# Designing a minibinder for a Haloferax OB-fold nucleic acid binding domain protein

Target sequence: MCGSRFDADHRGAAASAFPAVGRRLVNRLRARARRRLVGATPERRVHDLDGVARATVVGTVAGVAGDGPAVEVWRGEASAGDGRRGDGSRPVVGRATRPFVLRDATGEVRVRVPPGGHVAFGGEEVTGVVARGDEVSVTGRVVRGRDRERRRLLTGPRFVVRAGDT

Starting binder: MEDLLFVIVANGIKLYVYKNGFEIEFKDDTTRTFEFDGNIYDLILELKGKSKKKIIRFAEKIIFYLR

Co-folded model of the target and the binder:
């Protein structure tokens, strides 16, 4: 199959009007589902996480693994195989995450953004940074980690980190 | 991210390939995600037939260029 055949493989989903309209609807439904997920997940303090399968925890980022922010989302451009050329490149949204520690008045819990985990910034912002000292809301599954201390970990599936207002 | 297509695991690194992007999960649990506006079938076709190691190297090069 050549590149023109690959484009034809998207005939029912060509980049014209229909696929773009369908994507907007799907994105709105996903955003609504995420808001319902967060709203249906009980808010807990860290010391109340024992025996809990899922929780929303509100607190501050107390520590981040390595040098850098817990989450960074940015806009960029990518060009397969060519490196830094801007011409012919494609817009992309990049994201980097690092394990971090979430602290509230009752304790600390580790957080790992899982594959497919969602990160939201205030308003409709797509880009942003979550750094040490920032207040966040984390919704996810409560598990025991694999480390020697078997510390609690907040991760996925169905994971949302919100920074700023909802 | 839309529709997970496949996952490649090599050298302790996991590459999740979606219809419109990919995600890399490193040994230290850091992650990098790249989401495009539209599918990436052209990029995926360039990876067809390549070894898992080459596919991960390709994804790492894209990440490097995006910095």
């Amino acid at each position: 199959m050549c590149g023109s055949r690959f484009d034809a493989d998207h005939r029912g989903a060509a980049a014209s009007a229909f696929p773009a309209v369908g994507r907007r609807l799907v994105n709105r439904l996903r955003a609504r589902a995420r808001r319902r997920l967060v709203g249906a997940t009980p808010e807990r303090r860290v010391h109340d996480l024992d025996g809990v399968a899922r929780a929303t925890v509100v607190g501050t980022v107390a520590g981040v693994a390595g040098d850098g922010p817990a989450v960074e989302v940015w806009r960029g451009e990518a060009s397969a195989g060519d490196g830094r050329r801007g011409d012919g490149s494609r817009p992309v949204v990049g994201r980097a995450t690092r394990p971090f520690v979430l602290r509230d008045a009752t304790g600390e819990v580790r957080v790992r953004v899982p594959p497919g985990g969602h990160v939201a910034f205030g308003g409709e912002e797509v880009t942003g940074v979550v750094a040490r000292g920032d207040e966040v809301s984390v919704t996810g599954r409560v598990v025991r980690g694999r480390d020697r201390e078997r510390r609690r970990l907040l991760t996925g599936p169905r994971f949302v980190v919100r920074a700023g207002d909802t | 991210m839309e529709d997970l297509l496949f996952v490649i695991v090599a050298n302790g690194i996991k590459l999740y390939v979606y219809k419109n992007g990919f995600e890399i999960e490193f040994k230290d649990d850091t992650t990098r995600t790249f989401e495009f506006d539209g599918n990436i079938y052209d990029l995926i076709l360039e990876l067809k037939g390549k070894s898992k190691k080459k596919i991960i190297r390709f994804a790492e090069k894209i990440i490097f260029y995006l910095r």

None of these binders has been made or tested, and all structures and binding effects are computed predictions.

## Step 1: Y16M and N39S

According to the prediction, the Y16M/N39S variant binds about as well as the starting design. Binder Met16 rests against target Pro115 just as Tyr16 does, so that contact does not seem to need an aromatic ring. Binder residue 39 hydrogen-bonds to target Arg90 through its backbone, which serine can do as well as asparagine. Neither substitution is kept.

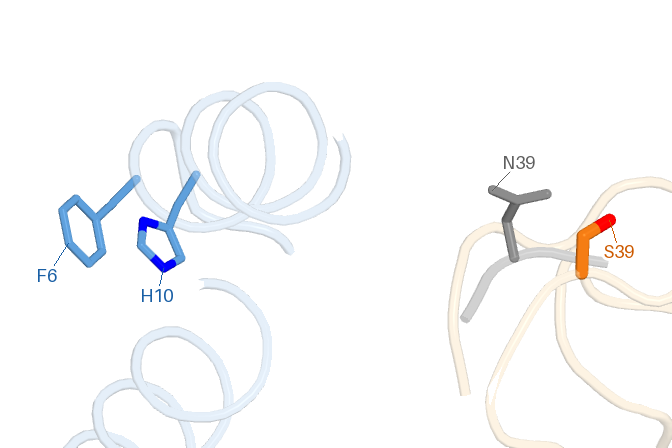
N39S near target Phe6 and His10, with the old side chain in gray, the new one in orange and target residues in blue. Dashes in these pictures mark polar contacts in a single prediction; the discussion ignores those that don't recur across predictions.

## Step 2: T33L, G38D and L43I

Together, T33L, G38D and L43I are predicted to enhance affinity. Binder residue 33, in the fourth strand, keeps its backbone hydrogen bond with target Arg95, and leucine adds packing against that residue. This makes chemical sense, since an arginine's long stem offers a nonpolar surface.

Binder Asp38, like the glycine it replaces, has no lasting target contact. In the first helix, Ile43 gives up leucine's contact with target Ala80 and only grazes Arg90. Binder Asp37 also loses its salt bridge to target Arg23. Leu33 is a plausible source of the gain, but its effect is not isolated. All three substitutions carry forward into the best design so far.

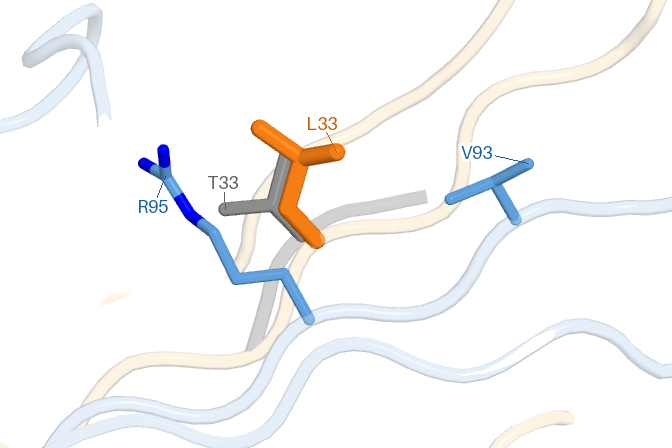
T33L with target Val93 and Arg95.

## Step 3: Y18L, K19D and E23S

In the Y18L/K19D/E23S variant, predicted recognition of the target is far poorer than in the best design so far. Binder Glu23, in the third strand, forms a salt bridge with target Arg95, lies against Pro115 and hydrogen-bonds to the Gly116 backbone. Short, uncharged serine manages only a hydrogen bond to the Pro115 backbone. Binder Leu18 loses tyrosine's faint contact with target Gly116, and residue 19 has no steady contact either way.

The pose shifts, bringing binder Met1 against target Pro115 and Gly116 and pairing binder Asp3 with target Arg30, but this does not compensate. Losing Glu23 is the likeliest cause, though the other substitutions may contribute. All are dropped.

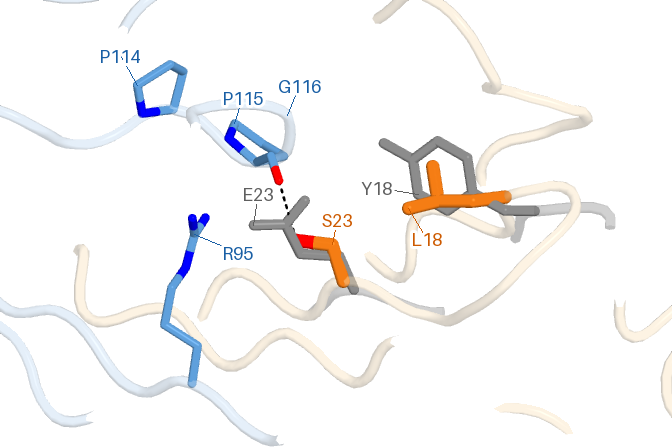
E23S and Y18L with target Arg95, Pro114, Pro115 and Gly116.

## Step 4: D3N, E23P and Y41I

With D3N, E23P and Y41I in place, the modelled binder engages the target far worse than the best design so far. The complex cannot be placed reliably, so there are no new contacts to interpret. Beforehand, binder Asp3 has no steady partner and Tyr41 just brushes target Asp9, which again casts suspicion on position 23. Proline cannot form the salt bridge to target Arg95, and its missing backbone NH could also disrupt the binder's sheet. The set is discarded.

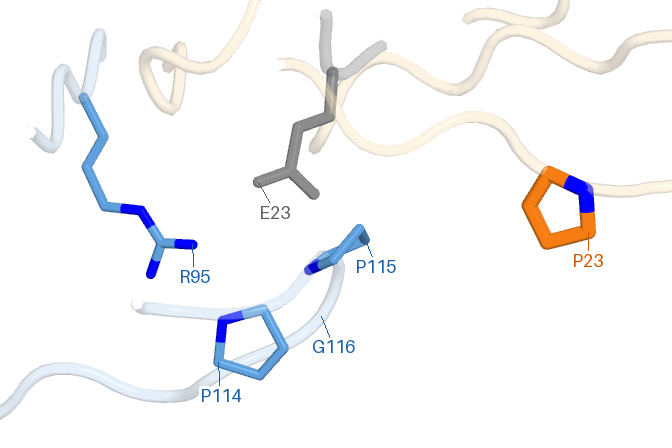
E23P laid onto the earlier design's pose, with target Arg95, Pro114, Pro115 and Gly116.

## Step 5: L33I

The L33I variant's computed affinity is far lower than that of the best design so far. Binder Ile33 keeps both the backbone hydrogen bond and the packing with target Arg95. The losses are on the neighboring binder strand, where Glu23 no longer pairs with target Arg95 and Glu25 leaves target Pro115.

Isoleucine's shape may disturb how these side chains fit together. Branching near the backbone cannot be the whole explanation, because the original threonine branches there too and allows the salt bridge. Leu33 stays.

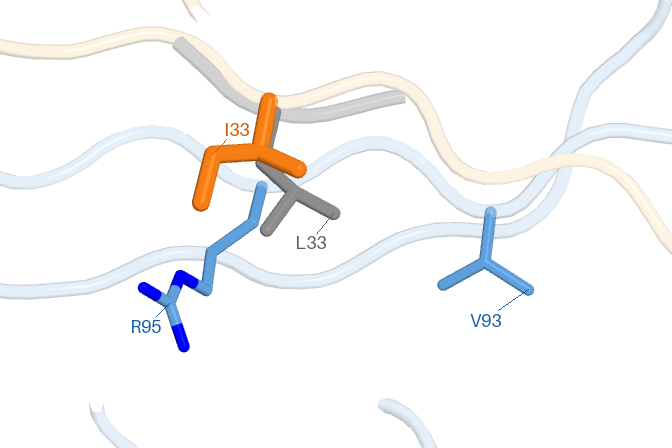
L33I with target Val93 and Arg95.

## Step 6: F36M

According to the prediction, F36M binds worse than the best design so far. Binder Phe36, in the loop after the fourth strand, nestles against target Ala78, Arg90 and Val92. Methionine keeps Arg90 and Val92 but loses Ala78, and the pose moves. A broad, rigid ring probably fills this patch better than a thin, flexible chain, so Phe36 is retained.

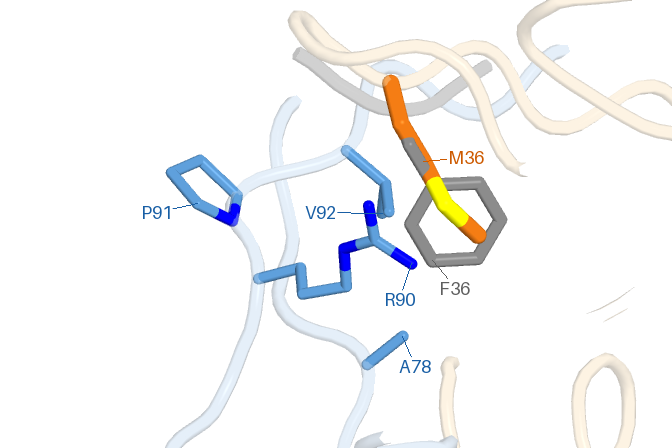
F36M with target Ala78, Arg90, Pro91 and Val92.

## Step 7: E2M and E25K

The E2M/E25K pair is predicted to be affinity-neutral. Binder residue 2 has no steady contact before or after, and Lys25 lies against target Pro115 as Glu25 does. That contact presumably uses the side chain's carbon stem, which would explain why reversing the charge is tolerated. The pose shifts and binder Tyr18 gains a hydrogen bond to the target Gly116 backbone, without net benefit. Neither substitution is adopted.

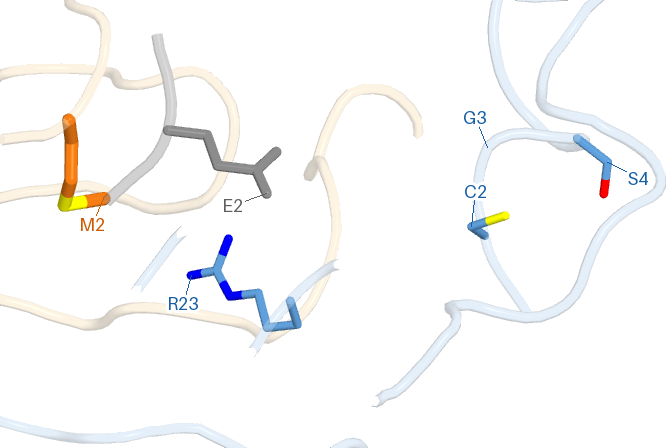
E2M with target Cys2, Gly3, Ser4 and Arg23.

## Step 8: D29G

In the D29G variant, predicted recognition roughly equals that of the best design so far. Binder Asp29 sits against target Pro99 and Arg112 and forms a salt bridge with the arginine, whereas glycine hardly reaches either. The contacts alone do not explain why this costs so little, although an exposed ion pair competing with water is often worth little. Asp29 remains.

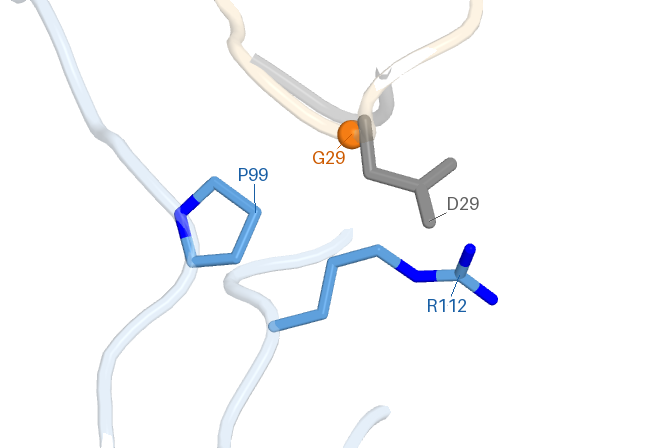
D29G with target Pro99 and Arg112.

## Step 9: F34I

With F34I in place, the target is predicted to be engaged better than by the best design so far. Both side chains at this fourth-strand position contact target Val92. What changes is the pose: binder Leu66 gains packing against target Trp74, and binder Arg67 forms a salt bridge with target Glu72. The smaller, strand-friendly isoleucine may let the binder's C-terminal end settle more snugly against the target. F34I joins the best design so far.

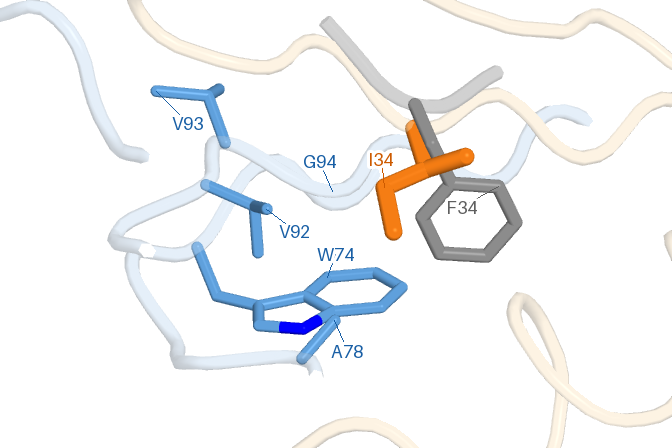
F34I with target Trp74, Ala78, Val92, Val93 and Gly94.

## Step 10: E46D

The E46D variant's expected affinity is about the same as that of the best design so far. This position in the binder's first helix has no persistent target contact with either acid, so shortening the side chain changes little. Glu46 stays.

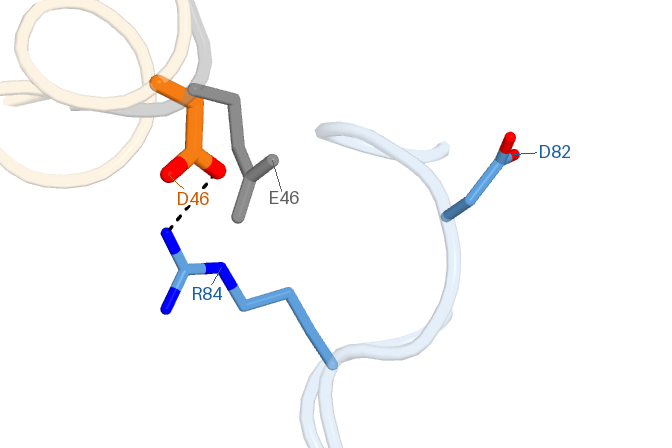
E46D with target Asp82 and Arg84.

## Step 11: F26Y and Y65N

According to the prediction, F26Y/Y65N binds better than the best design so far. Neither binder position, 26 in the third strand or 65 in the second helix, holds a steady target contact before or after, so the effect appears indirect.

Binder Arg67 trades its contacts with target Glu72 and Trp74 for a backbone-to-backbone hydrogen bond with target Glu77. Binder Arg32 also no longer sits close to the like charge of target Arg98. Either change could help, and neither can be assigned to one substitution. Both substitutions carry forward.

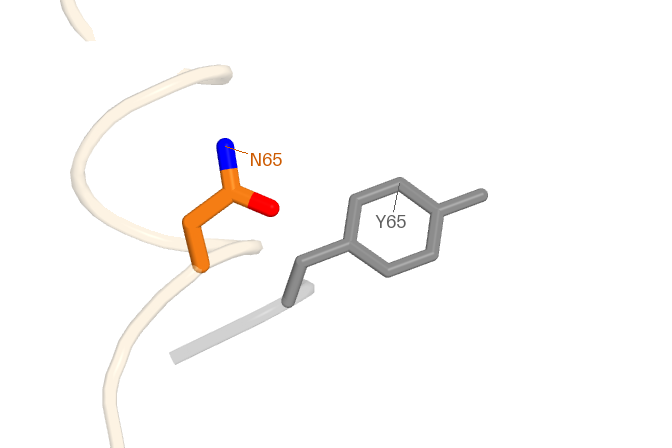
Y65N, with no target residue close enough to be drawn.

## Step 12: E2D, E35R and F36W

E2D, E35R and F36W together come out as affinity-neutral in the prediction. Binder Asp2 turns a glancing contact with target Arg30 into a salt bridge. Binder Arg35 keeps the backbone hydrogen bond with target Val93 and adds packing there. Trp36 holds target Arg90 and Val92 but loses Ala78, and binder Asn39 loses its hydrogen bond to Arg90.

Met36 also loses Ala78 and fares worse, so either an aromatic ring matters more than that contact or the other substitutions offset a cost. The set is not kept.

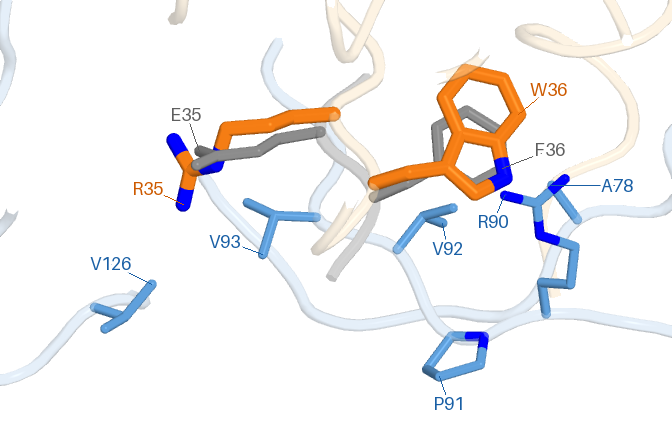
F36W and E35R with target Ala78, Arg90, Pro91, Val92, Val93 and Val126.

## Step 13: D29G, E35Q and E46M

In the D29G/E35Q/E46M variant, modelled recognition is on a par with the best design so far. Binder Gly29 again forfeits the salt bridge to target Arg112, which now pairs with binder Glu25. Gln35 preserves the backbone bond to target Val93, consistent with a position that relies mainly on its main chain. Binder Met46 settles against target Gly81, where glutamate only skims Gly81 and Asp82. None of these is adopted.

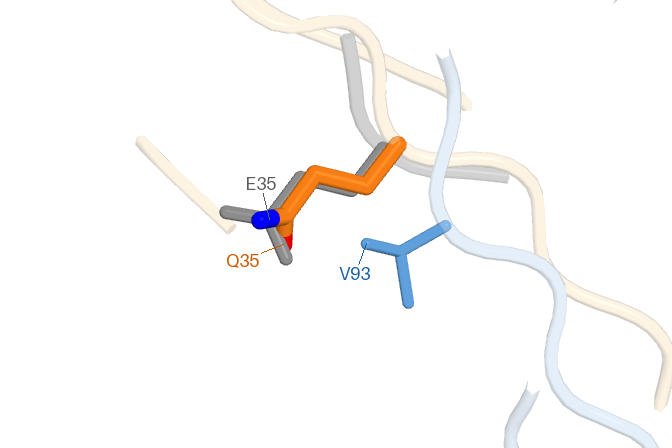
E35Q with target Val93.

## Step 14: E2R

With E2R in place, predicted engagement matches that of the best design so far. Binder residue 2 exchanges a marginal contact with target Arg30 for an equally marginal one with Gly116. This loosely attached end seems indifferent to charge, and Glu2 remains.

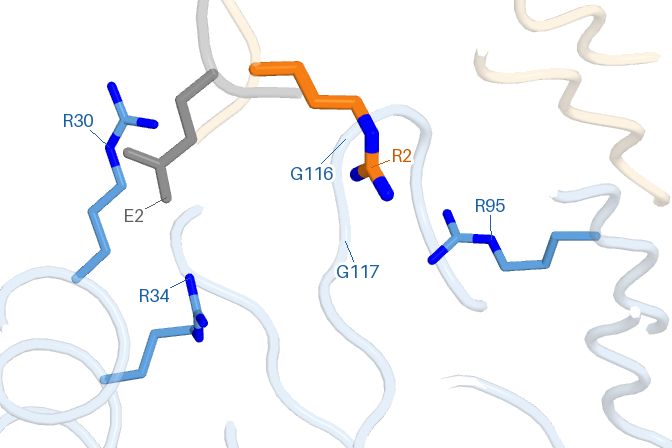
E2R with target Arg30, Arg34, Arg95, Gly116 and Gly117.

## Step 15: Y41N

The Y41N variant's computed affinity is much the same as that of the best design so far. Neither side chain at this binder helix position makes lasting contact with the target, so removing the ring costs little. Tyr41 is left in place.

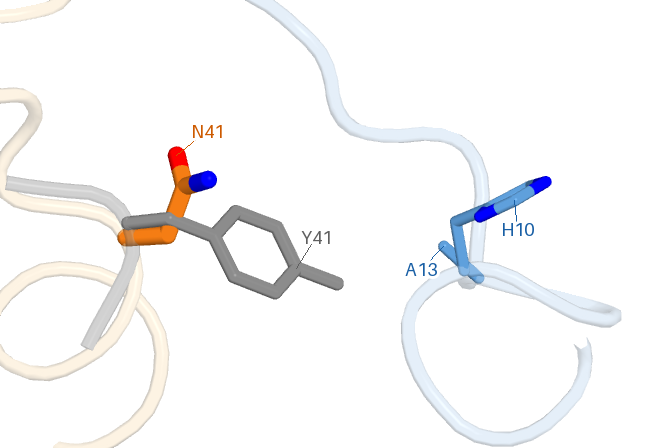
Y41N with target His10 and Ala13.

## Step 16: E2D and I43V

According to the prediction, E2D/I43V binds no differently from the best design so far. Binder Asp2 again pairs with target Arg30, and the backbone of binder Met1 gains a hydrogen bond to the same arginine. By now binder Ile43 rests on target Ala80, and the smaller valine preserves that contact. The extra polar contacts bring no net gain, and neither substitution is kept.

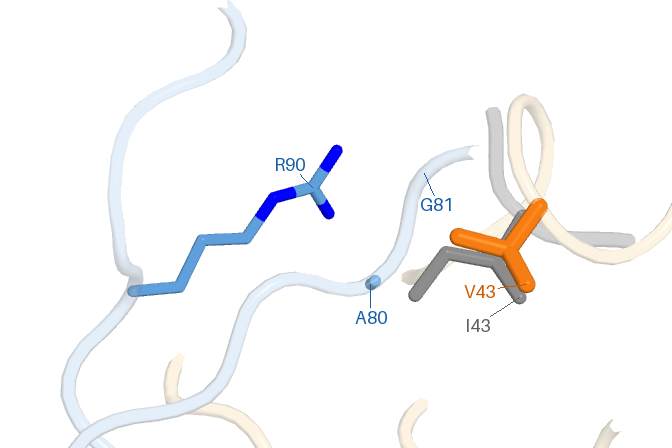
I43V with target Ala80, Gly81 and Arg90.

## Step 17: F6L

F6L is predicted to be affinity-neutral. The binder's Phe6, in its first strand, lies against the target's own Phe6, and leucine loses that contact. The ring pairing apparently contributes little, and the substitution is not adopted.

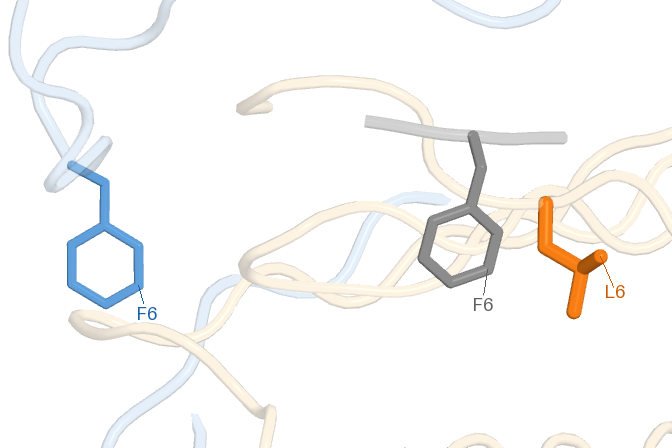
Binder F6L beside target Phe6.

## The resulting design

The best design overall comes from step 11 and carries F26Y, T33L, F34I, G38D, L43I and Y65N. It is predicted to bind far better than the starting design, with a confidently modelled interface.

Final binder: MEDLLFVIVANGIKLYVYKNGFEIEYKDDTTRLIEFDDNIYDIILELKGKSKKKIIRFAEKIIFNLR

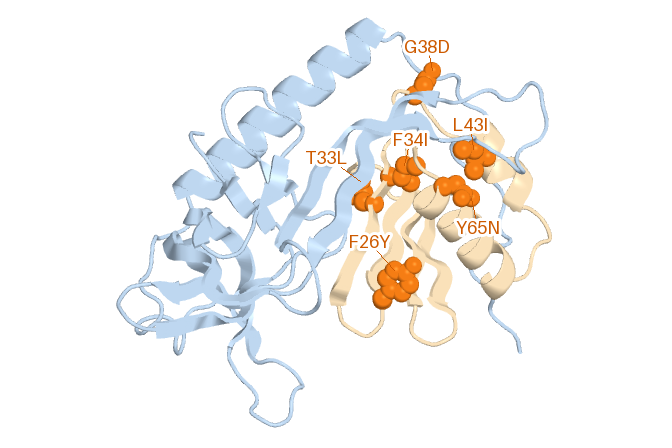
The whole final complex, with the target in pale blue, the binder in pale orange and side chains that differ from the start as orange spheres.

## What this target wants from a binder

The predictions favor a binder strand paired with the target's, with backbone hydrogen bonds from binder residues 31, 33 and 35 to target Thr97, Arg95 and Val93. Around target Arg95, they favor Leu33 for packing and Glu23 for a salt bridge that also reaches the Pro115–Gly116 loop. Every variant that does far worse either replaces Glu23 or loses its salt bridge.

At target Val92, they favor a compact hydrophobic Ile34 and an aromatic residue 36, with phenylalanine also covering Ala78 and Arg90. The modelled interface is rounded out by binder Asp42 pairing with target Arg90, Ile43 on target Ala80, Leu66 against target Trp74 and Ala78, and the Arg67 backbone bonded to target Glu77. Binder Tyr26 and Asn65 are favored as a pair, apparently indirectly.

Binder positions 2, 6, 16, 25, 29, 39, 41 and 46 tolerate the replacements tried, as does the side chain at 35, and added peripheral salt bridges bring no evident predicted gain. The predictions argue against Ile33, Met36 and, although these appear only alongside other substitutions, serine or proline at position 23.